The binder covers an exposed stretch of β-strands and neighbouring loops on its target, a DUF11 domain-containing protein from Leucothrix. This surface offers backbone edges for strand pairing, with aromatic and aliphatic side chains between them.

Target sequence: MQAYLVKTNAQGKEYRQPAKQTEPGQVLEYSLTYTNETKKTLSGLVVSGPIPANTKYIGRSAKTAVPSDFLVSIDGGASFEREPVRRQQKMADGQMKTVIIPAEKYTNVRWKVKQPIAALGRQLYTYRVAVK

Starting binder, a 69-residue minibinder: MVRSSLTLEARDGRAQATLFLEIPSRDGTLPIVAVFVVSVDLDGDDDDDAALLARLRVKVSAVPPRRSR

Folding the sequences together gives this model.
Amino acid sequence: MQAYLVKTNAQGKEYRQPAKQTEPGQVLEYSLTYTNETKKTLSGLVVSGPIPANTKYIGRSAKTAVPSDFLVSIDGGASFEREPVRRQQKMADGQMKTVIIPAEKYTNVRWKVKQPIAALGRQLYTYRVAVK
Amino acid sequence: MVRSSLTLEARDGRAQATLFLEIPSRDGTLPIVAVFVVSVDLDGDDDDDAALLARLRVKVSAVPPRRSR
Repeated sequence: MQAYLVKTNAQGKEYRQPAKQTEPGQVLEYSLTYTNETKKTLSGLVVSGPIPANTKYIGRSAKTAVPSDFLVSIDGGASFEREPVRRQQKMADGQMKTVIIPAEKYTNVRWKVKQPIAALGRQLYTYRVAVK
Repeated sequence: MVRSSLTLEARDGRAQATLFLEIPSRDGTLPIVAVFVVSVDLDGDDDDDAALLARLRVKVSAVPPRRSR
């Protein structure tokens, strides 16, 4: 398993270099690759990634070409739901208000893959976080 | 130094991989720890079920902040 720092040159083209350590303000991209090396079709693939505690999720950064349901958690992976995440908040006057939970409160992301993974099929899932 | 590990298990009709990835921070503060969980259905052949996820790879890349104009 290797870590890389992705940088952008003056032309806006991204390039990679090994990441040895992180610092505040950096954007990290997690890239998960799975290859079905069996001769069988696999079903029910679920891919879950964390938003590390000293980072925040960059909204709308999650990406895959695999048909899937995208879910997020705000409770450390105990439960997952589709965006937008809504909650009831009691106001000072006692009235209940629906609020949308911002992406920086997310603790995890998840893809539930909707179709079987063919033999030798390769899957790619990415998302980005910002170091606080 | 970057640390990583992979744990494979099978239970309740699913194979599961848990991937640990740790990147230290520059100024000696808390490292950035990520734990990935990937699972897939088992098809009823119990031999080597946990090995189904042995070829899971995770990479982390840092993207520099976008320069403002």

All structures and binding effects described here are predicted by computation, and none is measured.

At the start, the binder's third strand pairs with target Val46 and Ser48, and its fourth runs between the target strands carrying Tyr4 and Glu29. Binder Phe36 lies among target Tyr30, Leu32, Pro50 and Tyr127. Each variant is built on, and compared with, the best design so far, called the incumbent. Substitutions always refer to the binder.

## Variant 1: R26S, S39W, R57H

With R26S, S39W and R57H, predicted binding is unchanged. Loop residue 26 gives up its salt bridge to target Glu23 but keeps its backbone hydrogen bond to Thr22. Trp39, in the third strand, adds contact with target Val46 and Arg110, while His57 retains the backbone bond to target Thr33. Gains and losses may cancel.

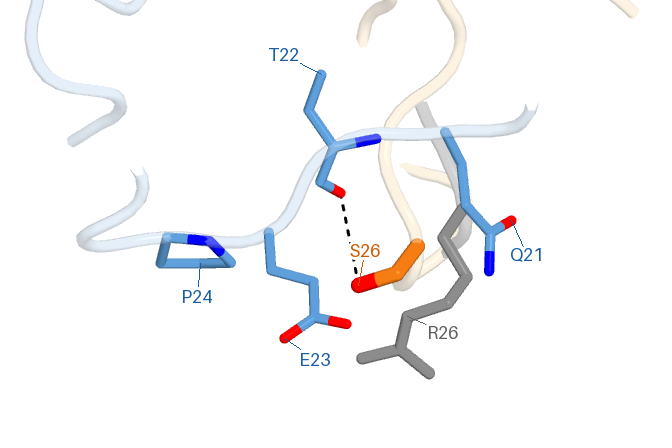
R26S beside target Gln21, Thr22 and Glu23, with the old side chain gray, the new one orange and target residues blue. Dashes in these pictures mark polar contacts in a single prediction; only those that persist from model to model count as bonds in the text.

## Variant 2: L52I

L52I, in the binder's helix, is expected to enhance affinity. The leucine's backbone hydrogen-bonds to target Tyr34, whereas the isoleucine makes no consistent target contact, so the contacts do not explain the gain. This variant becomes the incumbent.

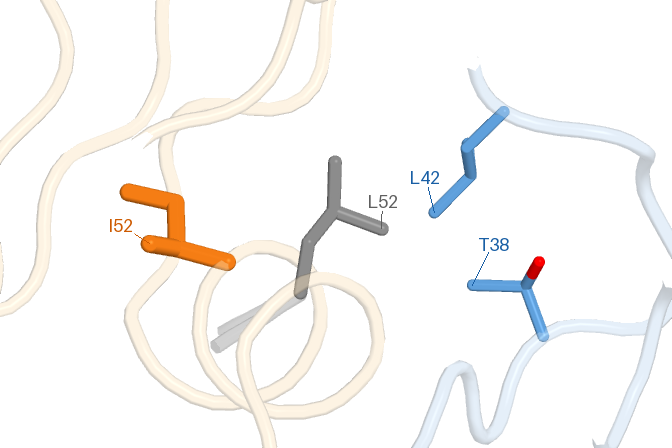
L52I with target Thr38 and Leu42.

## Variant 3: R26Y, K59R

R26Y with K59R makes no appreciable difference to predicted binding, and the incumbent stays. Tyr26 keeps the backbone bond to target Thr22, and Arg59, in the fourth strand, keeps the one to target Thr33. Main-chain bonds can accommodate many side chains, which may explain the tolerance.

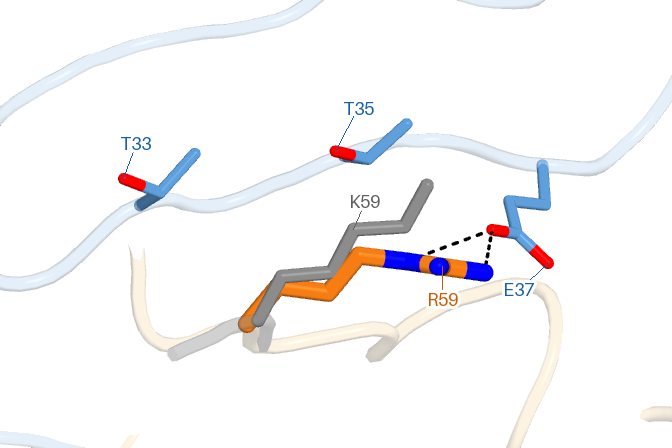
K59R near target Thr33, Thr35 and Glu37.

## Variant 4: L30N, F36Y

The pair L30N and F36Y is disfavored by the calculation. Loop residue 30 loses its backbone bond to target Asn54. Tyr36 hydrogen-bonds to the backbone of target Tyr30 and Tyr125, but leaves Gly49 and Pro50 as the binder repositions. A hydroxyl may fit this largely nonpolar pocket poorly, although neither substitution is tested alone.

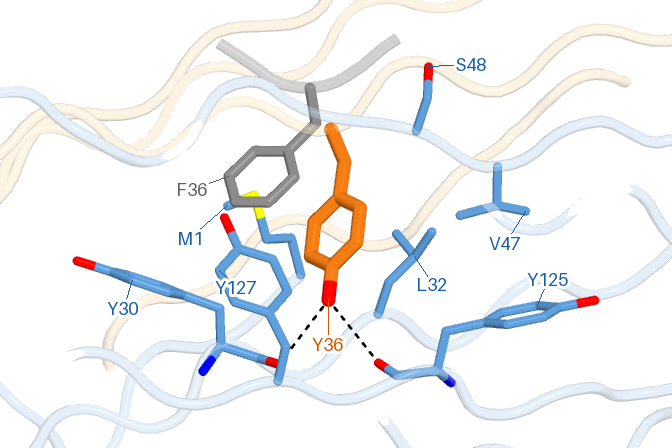
F36Y among target Tyr30, Leu32, Tyr125 and Tyr127.

## Variant 5: V40L, R66S

V40L and R66S leave expected affinity about the same. In the third strand, Leu40 keeps the valine's contacts with target Leu42 and Leu45 and also reaches Tyr34, so there seems to be room for a larger aliphatic group. Residue 66 goes from no lasting contact to grazing target Tyr4. Neither is kept.

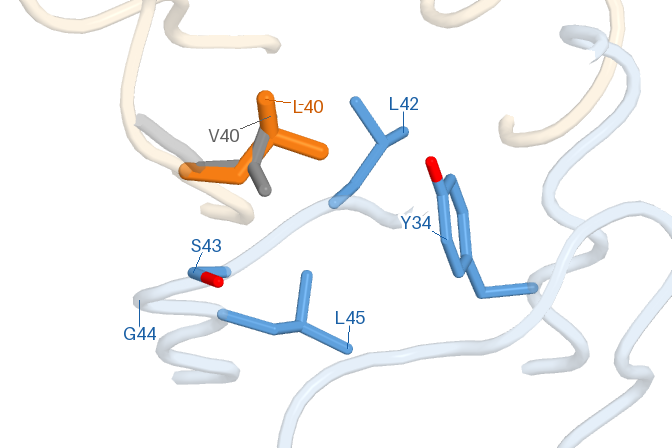
V40L with target Tyr34, Leu42 and Leu45.

## Variant 6: A62V

A62V gives a poorer predicted binder. In the fourth strand, the alanine has no persistent contact, while the valine touches target Leu5 and Gln26 and pairs with the Val6 backbone. Elsewhere, binder Leu21 leaves target Tyr30. The local gains do not account for the outcome, a reminder that more contact need not mean a better design.

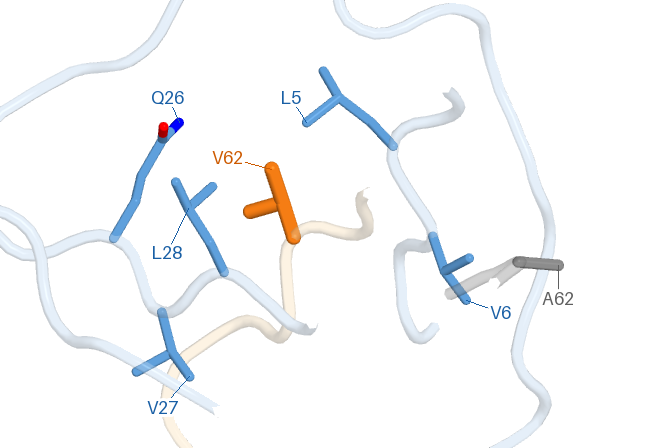
A62V near target Leu5, Val6 and Gln26, with the old binder laid onto the new pose.

## Variant 7: I32V, R55Y

Combining I32V and R55Y is expected to reduce affinity. The shorter Val32, in the third strand, still meets target Leu28 and Thr55 but no longer reaches Pro52. In the helix, Tyr55 removes a positive charge near target Lys40 and adds contact with Thr38. Since that looks harmless, the lost carbon at binder position 32 is a plausible, unproven cause.

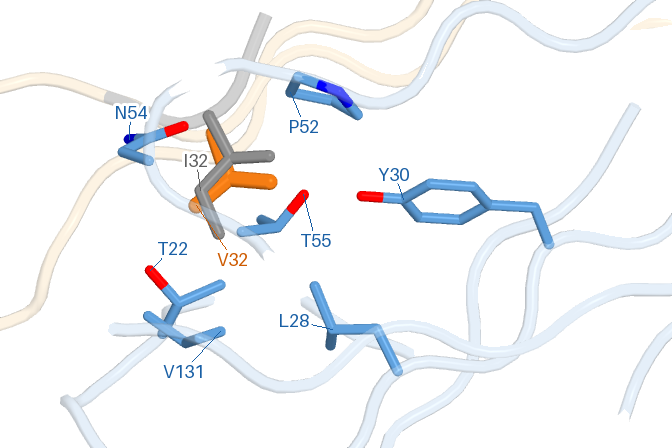
I32V among target Leu28, Pro52 and Thr55.

## Variant 8: R14M, L21V

With R14M and L21V, both in the second strand, the design is less likely to bind, by the model. Methionine cannot replace the arginine's hydrogen bond to the backbone of target Gly44. Val21 touches target Met1 instead of the Tyr30 ring that leucine reaches. Either change could contribute.

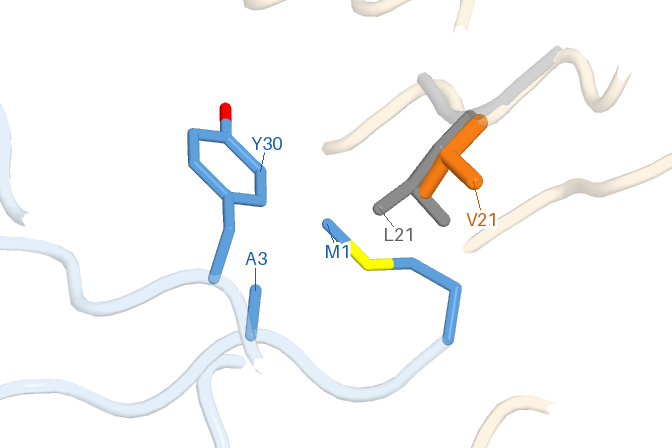
L21V with target Met1, Ala3 and Tyr30.

## Variant 9: S25E, K59A, R66M

For S25E, K59A and R66M, predicted binding is reduced. Like the serine, Glu25 only brushes the target, though its negative charge now lies near Glu23. Ala59 trades the backbone bond to target Thr33 for contact with Tyr34, and residue 66 stays uninvolved. The binder also moves, so disturbed strand pairing is just one possible reason.

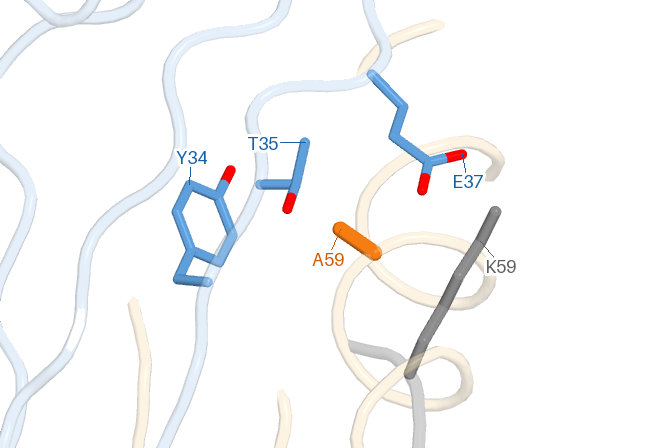
K59A near target Tyr34, Thr35 and Glu37, with the old binder superposed on the new pose.

## Variant 10: V40T, R57L

V40T with R57L is neither favored nor disfavored by the calculation. Thr40, similar in shape to valine, stays against target Leu45 and exchanges the Leu42 contact for a hydrogen bond to the Ser43 backbone. Loop residue 57 loses its salt bridge to target Glu37 and backbone bond to Thr35, suggesting that these are dispensable or compensated. The incumbent stands.

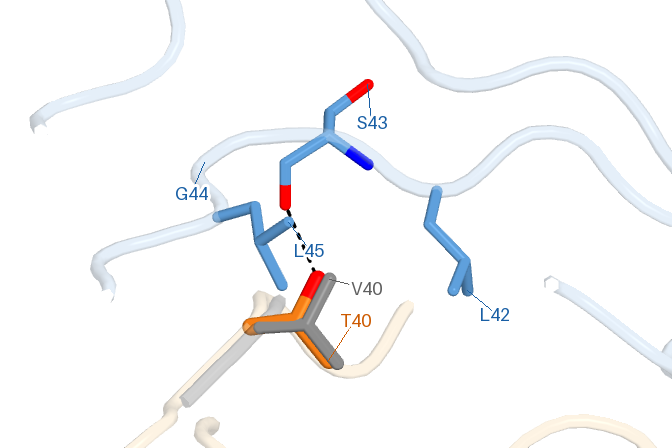
V40T beside target Leu42, Ser43 and Leu45.

## Variant 11: S39Y

S39Y leaves predicted affinity essentially level and is not kept. The backbone bond to target Val46 persists and the ring rests against that residue, while binder Arg14 loses its bond to target Gly44. As with tryptophan earlier, extra bulk here brings no evident net benefit.

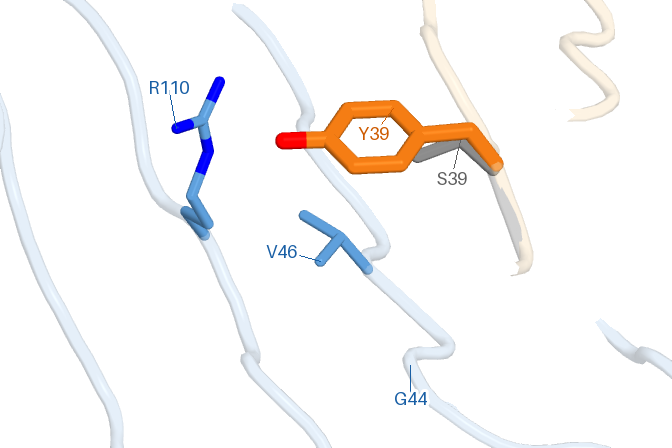
S39Y with target Gly44, Val46 and Arg110.

## Variant 12: S25R, S61R, A62V

Together, S25R, S61R and A62V are favored by the calculation and give the new incumbent. Arg25 reaches target Asn54. Unlike the largely unengaged serine, Arg61 lies against target Tyr4 and Val6 and forms both a backbone bond and a salt bridge with Glu29, despite the nearby positive Arg128. Val62 again touches target Leu5 and Gln26. Because A62V alone is disfavored, the gain seems to need one or both arginines.

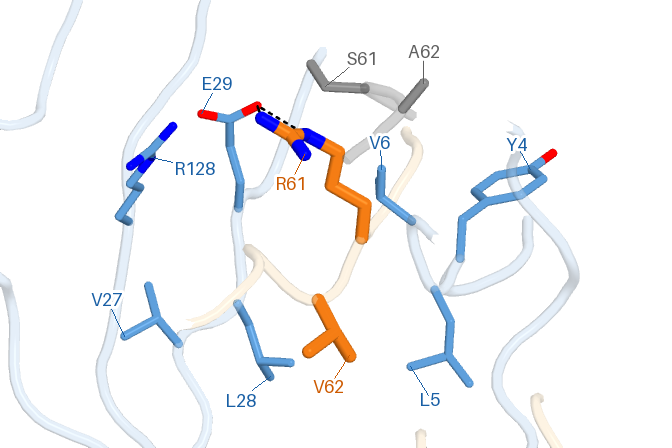
S61R and A62V near target Tyr4, Leu5, Val6 and Glu29, with the old binder laid onto the new pose.

## Variant 13: L56Q

L56Q is expected to reduce affinity sharply. The leucine, in the loop after the helix, nestles against target Leu32 and Tyr34, whereas glutamine only skims Tyr34. Binder Val62 also loses contact with target Gln26. A polar amide is probably a poor substitute for a hydrocarbon on this hydrophobic patch.

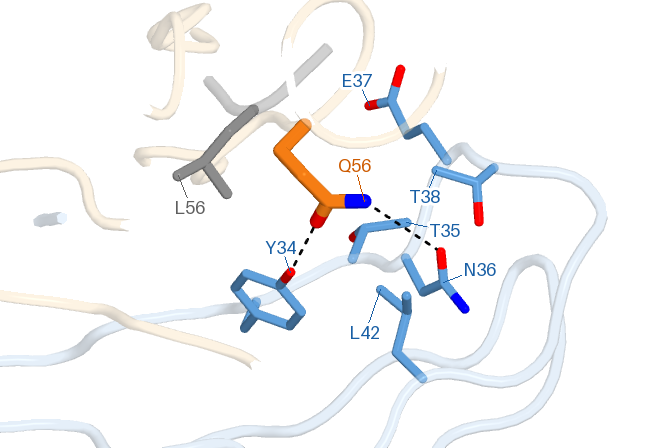
L56Q near target Tyr34 and Leu42, with the old binder superposed on the new pose.

## Variant 14: P64I, P65S

With P64I and P65S, predicted binding is improved, and both enter the incumbent. Of the two fourth-strand prolines, only Pro64 touches the target, at Val6. Now Ile64 pairs with the backbone of target Tyr4 and Val6 and contacts Leu5, Gln26 and Leu28, while Ser65 pairs with Val27.

Proline lacks an amide hydrogen, so replacing it plausibly lets the strand pair further. The register also slides, bringing binder Val62 against target Ala3, Leu28 and Tyr30, and binder Arg61 opposite target Ser31.

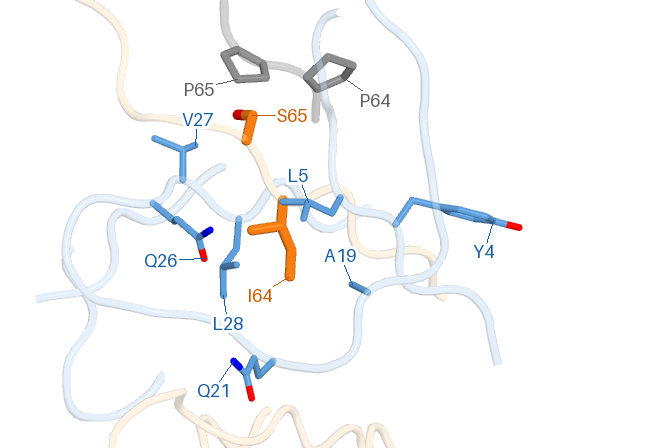
P64I and P65S by target Tyr4, Leu5, Val27 and Leu28, with the old binder laid onto the new pose.

## Variant 15: R26A, D41L

R26A plus D41L is about as likely to bind as the incumbent, by the model, and is set aside. Ala26 drops the salt bridge to target Glu23 but holds the Thr22 backbone bond. Leu41, in the third strand, still pairs with target Ser43 and adds contact with Gly44. Both positions appear to work mainly through their backbones.

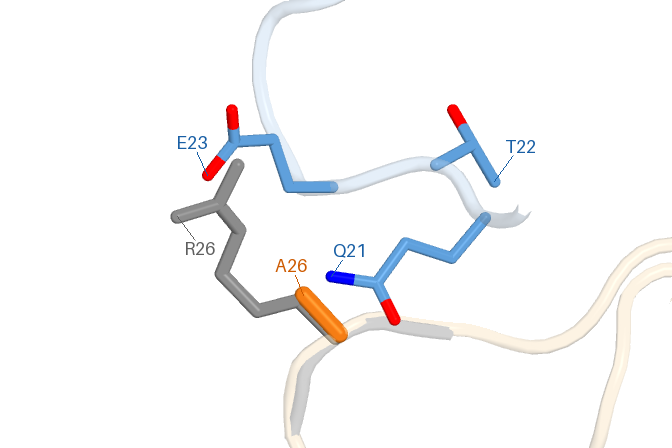
R26A beside target Gln21, Thr22 and Glu23.

## Variant 16: S39I, V62G

S39I with V62G yields a far poorer predicted binder. Ile39 preserves the backbone bond to target Val46. Gly62 still pairs with the target's first strand, but the side-chain contacts with Ala3, Leu28 and Tyr30 vanish. Position 39 tolerates other large residues, so the emptied pocket and glycine's flexibility are the likelier causes, though V62G is not isolated.

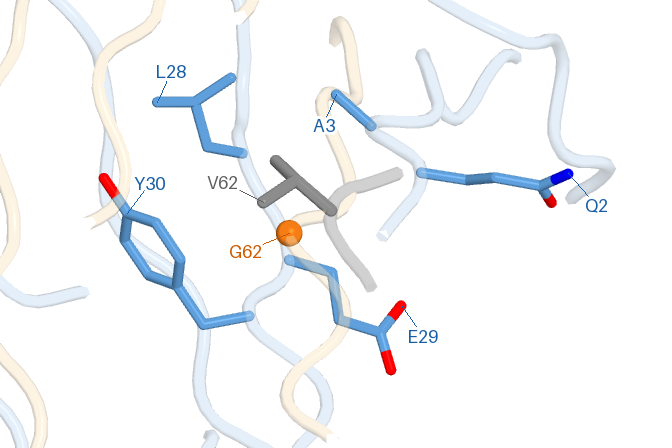
V62G among target Ala3, Leu28 and Tyr30.

## Variant 17: F20R, R61T, R67A

After F20R, R61T and R67A, predicted binding is effectively unchanged, and none is adopted. Second-strand residue 20 has no regular target contact either way. Thr61 keeps the Tyr4 contact and Ser31 backbone bond while removing a like charge near target Arg16, and loop residue Ala67 hydrogen-bonds to the backbone of target Gly25. In this register, position 61 apparently does not need arginine.

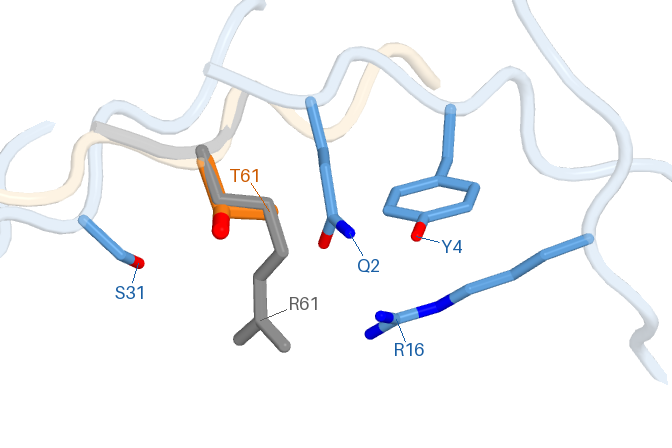
R61T with target Tyr4, Arg16 and Ser31.

## What the target wants

The best design overall is variant 14, carrying S25R, L52I, S61R, A62V, P64I and P65S. It is a far better predicted binder than the start, with a confidently modelled interface.

Final sequence: MVRSSLTLEARDGRAQATLFLEIPRRDGTLPIVAVFVVSVDLDGDDDDDAAILARLRVKVRVVISRRSR

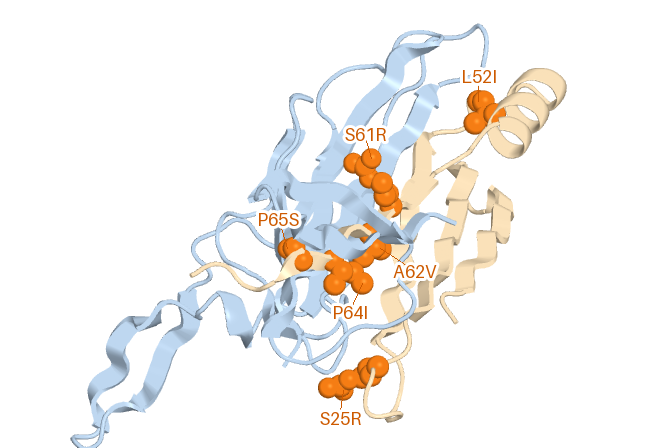
The final complex, with the target pale blue, the binder pale orange and side chains that differ from the start as orange spheres.

The predictions favor extended backbone pairing: binder residues 37, 39 and 41 along target Ser48, Val46 and Ser43, and binder residues 59 to 65 between two target strands, without prolines at 64 and 65.

They also favor hydrophobic side chains between those edges. Binder Phe36 meets target Tyr30, Leu32 and Tyr127, binder Ile32 reaches target Pro52, and binder Val62 and Ile64 flank target Leu28. Valine at 62 is favored only in company with other changes. Leucine at 56 appears worth keeping, although it has no persistent target contact in the final model.

Binder positions 26, 39, 40, 41 and 57 accept varied side chains, and the salt bridges to target Glu23 and Glu37 seem optional. The calculation most strongly disfavors glutamine at 56 and the variant with glycine at 62. With less certainty, since each comes with another substitution, it argues against shortening binder Leu21 or Ile32 and against adding a hydroxyl to Phe36.